Nanobody mutants against a chemosensory protein from Pierini

The target was a chemosensory protein from Pierini: MKLLLLSSLLVAAVAHKCGYFTTADDHYDVAALLKDPVQVKYHMDCFVGRRICEPFSFSYKKNMPEAIPTACLRCTDGQKHMWNIFLNGLKKDYPTEYLAFQQKYDRHHIFLDDLMKAVKDY

The starting nanobody, numbered sequentially along its chain, was: QVQLQESGGGLVQAGGSLRLSCAASGSVSIYVSTDWDRQAPGKQRELVATISRNGRSRYADSVKGRFTISRDNAKNTVYLQMNSLKPEDTAVYYCNARAFVQPGVSYNYWGQGTQVTVSS

The two are predicted to dock like this:
């Protein structure tokens, strides 16, 4: 039992030493955002490169090239919650935008499902 | 910093099998995916198979059911098992790995390629 606890603590310590992603707000209300298609388009245009990002949207976009293929290895709990709400809501209610997001960040369709699994309980 | 070494190519009769290996060495923080591509003479390079760090895979339609990509995390090696080989599978096969060598810094690394020749 002590060895297993030490192994778990060691993994957590390595994650902290590598640092977590930063964002403008780890607790931004993504559910409210998803109810407003104009705001969804505004942020998605930044995320998929249809426009130049303003500082708020860029604070999330900058992390996506690493967060997606690593299944959020360096995400805070708040960031995992935002990913959970964002991906599920986008896939359900904005399928054209979900496809565009997938084409930019996961063109072979091998990362996003694992990311959704990794954040599902946050 | 990362080096990939392919092995396992060669000459084989149609209907035969080969197993390609792509062994990775060097310092990385994380490997996130590995692809096998191929390029036949006079043709464009094409994706054959891809595998994520978590074992999710995808195959080109032309090889589905015949080829299997797999990984051995302990050996840091990705394999391509090629069964029921056809003359149309003749190509140079390349492995390509995407890895983060430090947080926030990723690269795609390529092997030198290994020749697979399938005779009638």
């Amino acid at each position: 039992m002590k060895l297993l606890l030490l192994s778990s603590l060691l993994v957590a310590a390595v994650a902290h030493k590598c640092g977590y992603f930063t964002t403008a707000d780890d607790h931004y209300d993504v559910a409210a955002l998803l109810k407003d298609p104009v705001q969804v388009k505004y942020h998605m245009d930044c995320f998929v490169g249809r426009r130049i990002c303003e500082p708020f949207s860029f604070s999330y976009k900058k992390n996506m090239p690493e967060a997606i293929p690593t299944a959020c290895l360096r995400c805070t709990d708040g960031q995992k919650h935002m990913w959970n709400i964002f991906l599920n809501g986008l896939k359900k209610d904005y399928p054209t935008e979900y496809l565009a997001f997938q084409q930019k960040y996961d063109r072979h369709h091998i990362f996003l499902d694992d990311l959704m699994k990794a954040v599902k309980d946050y | 910093q990362v080096q990939l070494q392919e092995s396992g190519g060669g000459l084989v009769q149609a209907g035969g099998s080969l197993r390609l290996s792509c062994a990775a060495s060097g310092s990385v923080s994380i490997y996130v995916s590995t692809d096998w591509d191929r390029q036949a003479p006079g043709k464009q390079r094409e994706l054959v198979a891809t595998i994520s760090r978590n074992g999710r895979s995808r195959y080109a339609d032309s090889v589905k059911g015949r080829f299997t990509i797999s990984r051995d995390n302990a050996k840091n090696t990705v394999y391509l098992q090629m069964n029921s080989l056809k003359p149309e599978d003749t190509a140079v096969y390349y492995c390509n790995a995407r890895a983060f060598v430090q947080p926030g810094v990723s690269y795609n690394y390529w092997g030198q390629g290994t020749q697979v020749t399938v005779s009638s």

Every statement about binding here rests on the computed assessment of predicted structures, and neither structures nor outcomes were measured.

The S57P mutant showed essentially unchanged predicted binding to the target. Ser57, in the binder's CDR2, only grazed target Ile110, and proline did the same. The neighbouring binder residue Arg58 lost its packing against target His109, with no evident cost. Position 57 seemed to contribute little, and the starting design remained the reference.

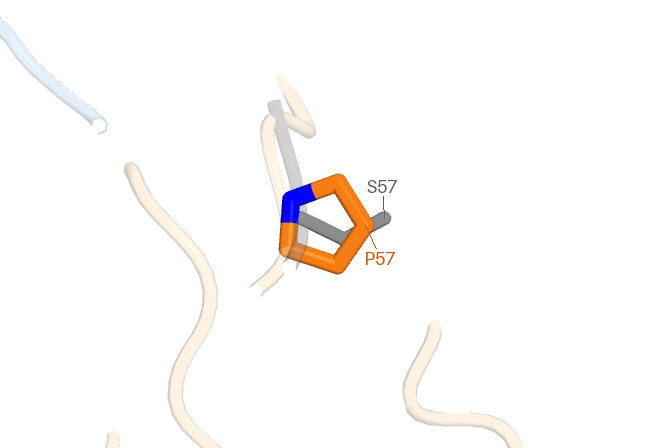
Close-up of S57P, with the old side chain gray and the new one orange; target residues, blue in these close-ups, are too distant to be drawn here. Dashes in these pictures mark polar contacts in a single prediction; the discussion ignores those that don't recur across predictions.

The predicted consequence of V32F with F100V was greatly weakened binding. In the reference, binder Val32 in CDR1 lay against target Pro69 and Phe111, while binder Phe100 in CDR3 rested on target Glu66 and Thr70. The mutant could not be placed reliably on the target. A larger side chain at 32 may have crowded the site, and a smaller one at 100 may have left a gap, but the two effects could not be separated.

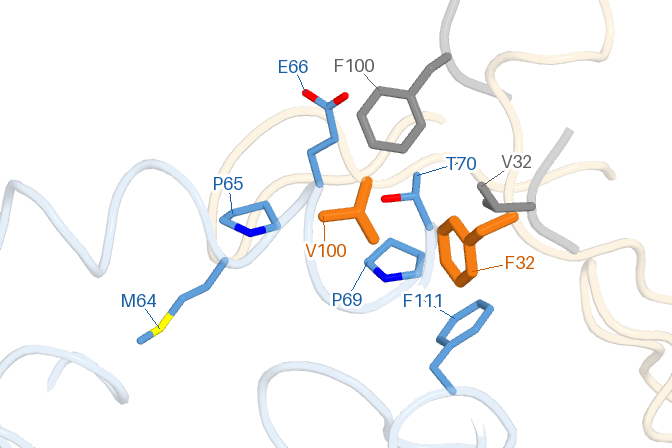
V32F and F100V overlaid on the reference pose, with target Pro65, Glu66, Pro69, Thr70 and Phe111.

The binder was altered by S33D, and its modelled grip on the target was thereby loosened considerably. Ser33 in CDR1 had packed against target Phe111, whereas the aspartate mutant had no dependable bound structure. A carboxylate is costly to strip of water, and an aromatic ring offers it little in return, which probably explained the loss.

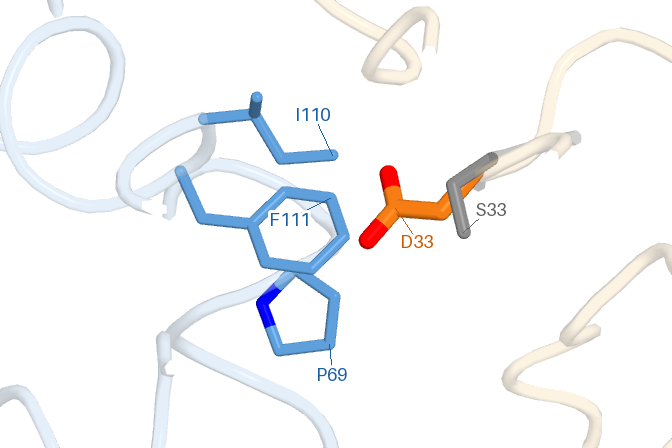
S33D overlaid on the reference pose, with target Pro69, Ile110 and Phe111.

For the P103G mutant, predicted binding deteriorated sharply. Pro103 in the binder's CDR3 had sat against target Cys18 and Arg74, and with glycine no convincing complex emerged. The mutation removed the ring that made those contacts and also freed the backbone, so both lost packing and a floppier loop were plausible causes.

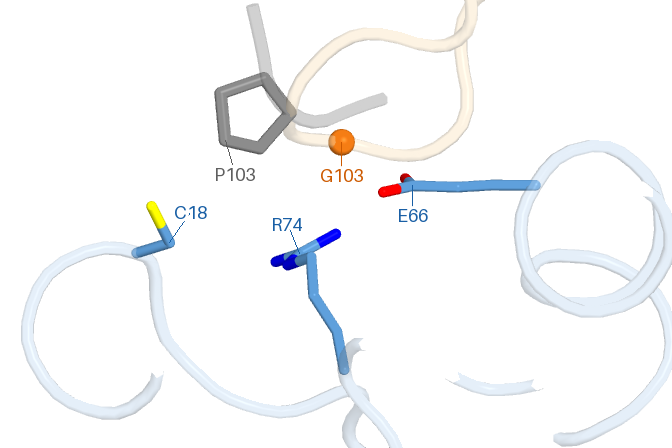
P103G overlaid on the reference pose, with target Cys18, Glu66 and Arg74.

The F100Q mutant showed much reduced binding in the prediction. Binder Phe100 had covered Glu66 and Thr70 on a target helix, and changing this residue alone left the binding arrangement uncertain. Glutamine has comparable reach but is flexible and polar, which suggested that the site depended on the broad, nonpolar face of the phenyl ring.

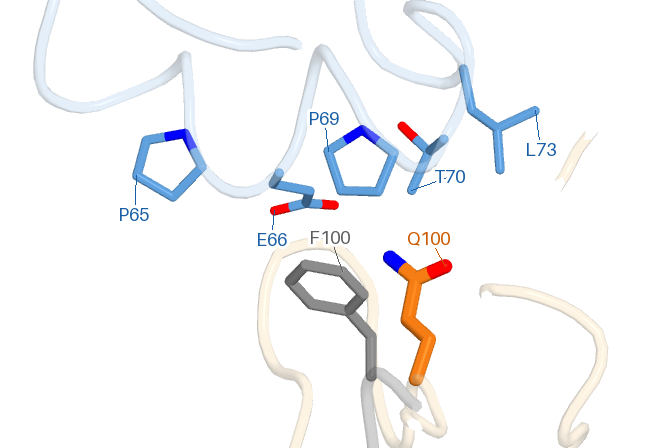
F100Q overlaid on the reference pose, with target Pro65, Glu66, Pro69, Thr70 and Leu73.

The computed consequence of T50I with F100D was severely weakened binding. Binder Thr50 in CDR2 had packed on target His108 and Ile110, and binder Phe100 on target Glu66 and Thr70. The mutant gave no trustworthy complex. Aspartate at 100 removed the ring and would have put a negative charge near target Glu66, which could have been damaging enough by itself. The effect of the bulkier isoleucine at 50 remained unknown.

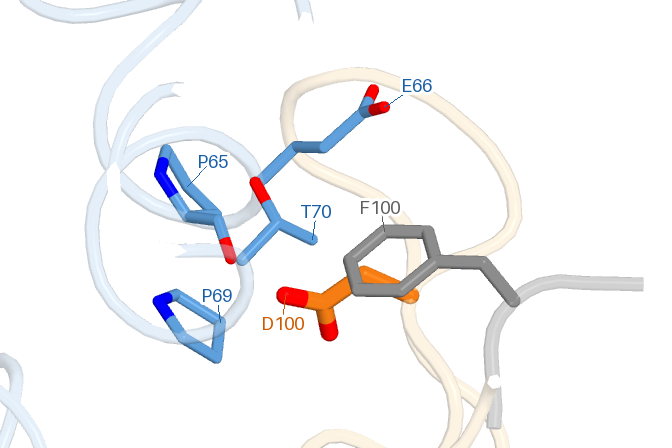
F100D overlaid on the reference pose, with target Pro65, Glu66, Pro69 and Thr70.

The binder was changed by P103S, and its predicted hold on the target became far looser. As with glycine, no reliable bound structure remained once Pro103 was taken away from target Cys18 and Arg74. A small polar side chain was evidently no substitute, supporting the idea that proline's ring or its constraint on the backbone mattered.

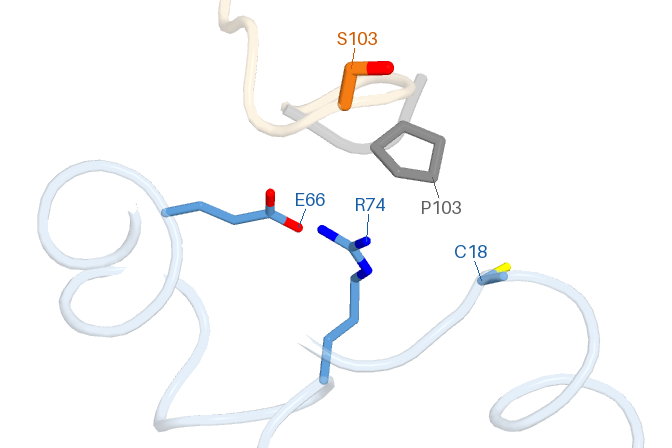
P103S overlaid on the reference pose, with target Cys18, Glu66 and Arg74.

For the N54D mutant, modelled binding deteriorated greatly. Asn54 in the binder's CDR2 had touched target Asp114 and formed a hydrogen bond with it, but the mutant could not be positioned with confidence. Aspartate has nearly the same shape as asparagine, so the likely cause was chemical: a hydrogen bond donor had become a negative charge facing another negative charge. The starting design was still the reference.

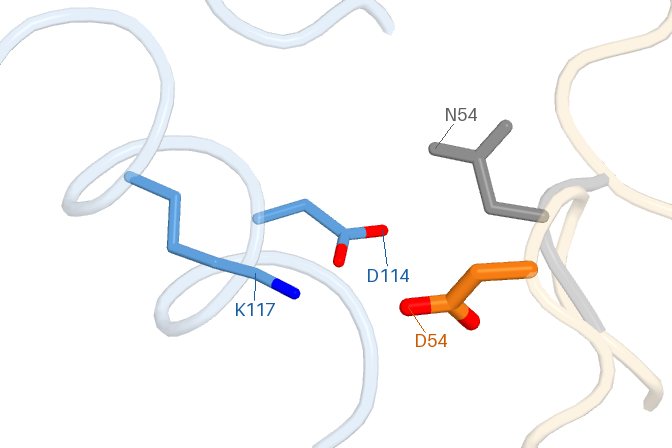
Close-up of N54D, with target Asp114 and Lys117.

The S29F mutant showed greatly improved predicted binding to the target. Ser29 in the binder's CDR1 had made no consistent contact, whereas phenylalanine packed against target Val14, Cys18, Leu73 and Arg74. Binder Ile30 also gained packing on target Thr70. The ring appeared to occupy a largely hydrophobic patch that serine was too small and polar to use, next to the surface already held by binder Pro103. S29F was carried forward, and this mutant became the reference.

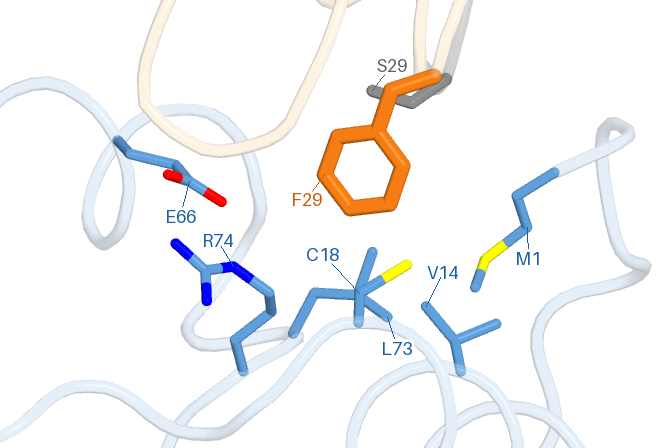
Close-up of S29F, with target Val14, Cys18, Leu73 and Arg74 among the residues drawn.

The predicted consequence of V32P was weakened binding. In the new reference, binder Val32 packed on target Pro69. Proline kept that contact and also reached target Phe111, so the contacts did not explain the decline. Proline restricts the backbone and lacks an amide hydrogen, and it may have suited the shape of CDR1 less well. The mutation was not kept.

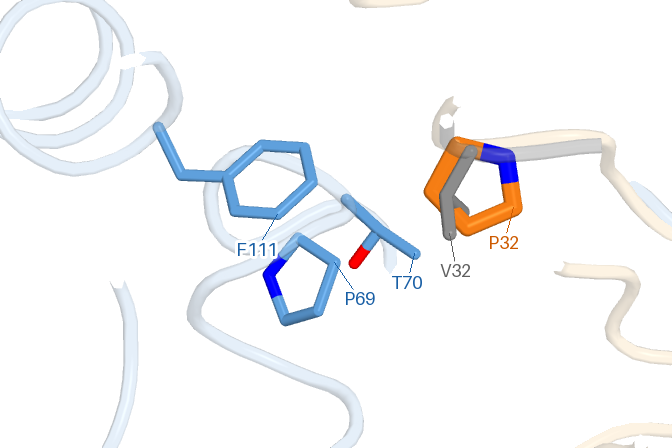
Close-up of V32P, with target Pro69, Thr70 and Phe111.

The binder was altered by I30F and N54E, and its computed grip on the target was loosened. Binder Ile30 had packed on target Thr70, and phenylalanine added target Leu73. Binder Asn54 only brushed target Asp114 in this reference, while glutamate lay against it, bringing like charges together.

Elsewhere, binder Phe29 lost target Val14, binder Arg58 lost target His109, and binder Arg98 lost its hydrogen bond to the backbone of target Pro65. Charge repulsion would fit the N54D result, but the new ring at 30 could also have displaced its neighbour Phe29. Neither mutation was carried forward.

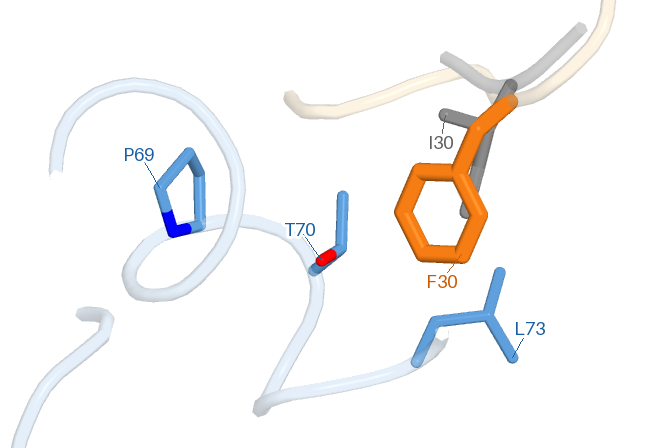
Close-up of I30F, with target Pro69, Thr70 and Leu73.

For the mutant combining S52N and R58K, predicted binding improved. Binder Ser52 in CDR2 had packed on target Ile110 and Phe111. Asparagine retained both contacts and added hydrogen bonds to the backbone of target Ile110 and to target Asp114. At binder position 58, arginine had packed on target His109, and lysine touched both His109 and Ile110.

The longer amide at 52 seemed well placed to reach polar partners, while lysine kept a positive charge at 58 in a slimmer side chain. Neither mutation was tested alone, so the gain belonged to the pair. Both joined S29F in the reference.

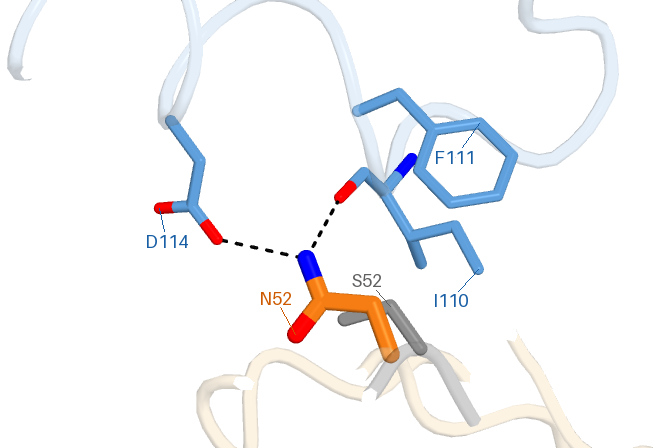
Close-up of S52N, with target Ile110, Phe111 and Asp114.

The D35Y mutant showed reduced binding in the model. Asp35, at the end of the binder's CDR1, had only a marginal contact with target His108, and tyrosine made no persistent contact at all. Binder Lys58 meanwhile lost its packing on target His109 and Ile110. The large ring may have disturbed how CDR2 met this target loop while adding nothing itself. The reference kept Asp35.

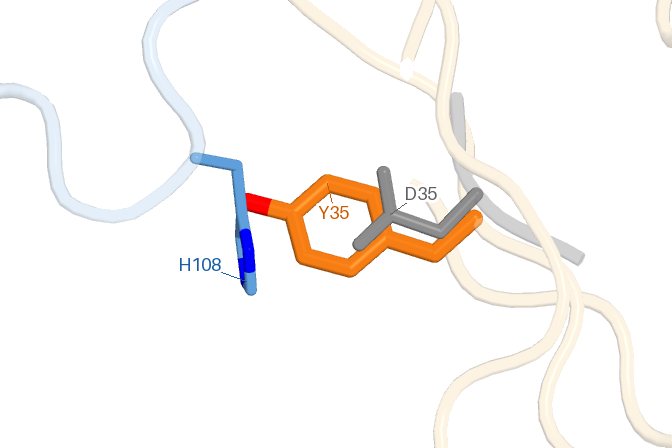
Close-up of D35Y, with target His108.

The computed consequence of V32F with S57T was greatly weakened binding. Binder Val32 had rested on target Pro69 and Phe111, and binder Ser57 had scarcely reached target Ile110. No credible bound arrangement was found for the mutant. Because position 57 had tolerated proline, and both mutants containing V32F fared badly, crowding by phenylalanine at 32 was the likelier cause, although V32F was never tested alone.

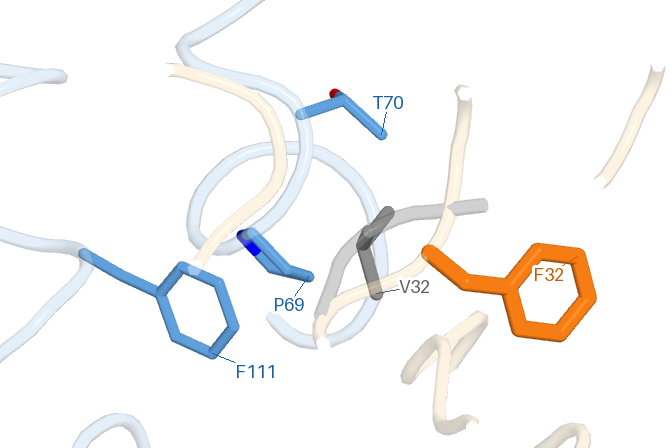
V32F overlaid on the reference pose, with target Pro69, Thr70 and Phe111.

The binder was altered by F100Y and P103E, and its predicted grip on the target slackened greatly. Binder Phe100 had packed on target Glu66, Pro69 and Thr70. Tyrosine kept only Glu66 of these and formed a hydrogen bond to the backbone of target Pro65. At binder position 103, glutamate lost proline's contact with target Cys18 but still touched target Arg74, forming a salt bridge with it and a hydrogen bond to the backbone of target Gly19. Binder Lys58 shifted from target His109 and Ile110 to His108.

The new polar bonds apparently did not repay the lost packing and loop rigidity. This agreed with earlier results at both positions, though the damage could not be divided between the mutations.

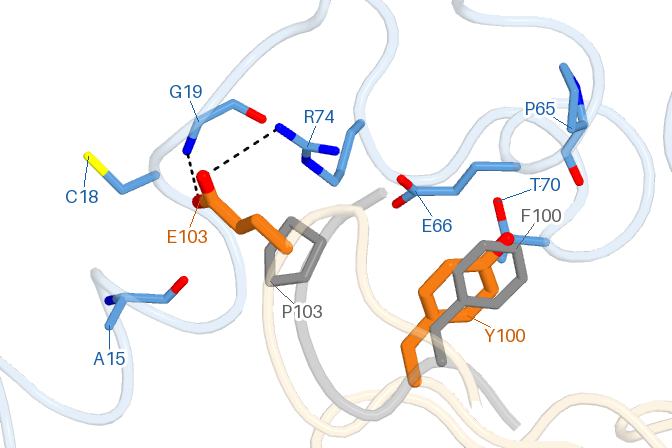
Close-up of F100Y and P103E, with target Cys18, Gly19, Pro65, Glu66, Thr70 and Arg74.

For the T50Y mutant, predicted binding deteriorated steeply. Like Thr50 in the binder's CDR2, tyrosine packed on target His108 and Ile110, and it added a hydrogen bond to His108. However, binder Asn52 lost its packing on target Ile110. Those changes alone hardly accounted for so large a drop, but the bulky ring may have kept CDR2 from seating closely. The mutation was not kept.

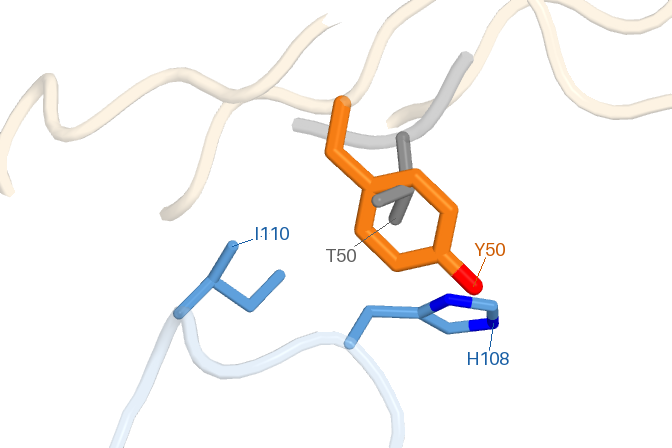
Close-up of T50Y, with target His108 and Ile110.

The best design overall carried S29F, S52N and R58K. It had a confidently modelled interface and far better predicted binding than the starting nanobody.

Its sequence was: QVQLQESGGGLVQAGGSLRLSCAASGSVFIYVSTDWDRQAPGKQRELVATINRNGRSKYADSVKGRFTISRDNAKNTVYLQMNSLKPEDTAVYYCNARAFVQPGVSYNYWGQGTQVTVSS

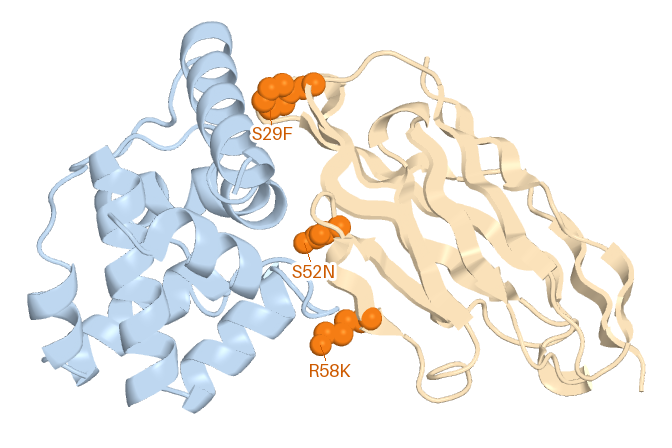
The whole final complex, with the target pale blue, the binder pale orange and the side chains that differ from the start shown as orange spheres.

The predictions favored a binder that covered the target's nonpolar surfaces with well-fitted side chains. Phenylalanine at binder position 29, against target Val14, Cys18, Leu73 and Arg74, gave the clearest gain. CDR3 did best with Phe100 on target Glu66, Pro69 and Thr70, and Pro103 on target Cys18 and Arg74, while binder Arg98 and Gly104 supplied hydrogen bonds to target Pro65 and Glu66. Compact, uncharged Val32 and Ser33 in the binder suited the area around target Pro69 and Phe111.

Along the target stretch from His108 to Asp114, the predictions favored a small residue at binder position 50, hydrogen bond donors at 52 and 54, and lysine at 58, with Asn52 and Lys58 supported only as a pair. Binder Leu47 packed on target His108 and binder Arg56 formed a salt bridge with target Asp114, though neither was varied. The predictions disfavored acidic binder residues at 33 and 54, tyrosine at 35 and 50, proline and probably phenylalanine at 32, and every tested replacement of Phe100 or Pro103, even where new polar bonds appeared.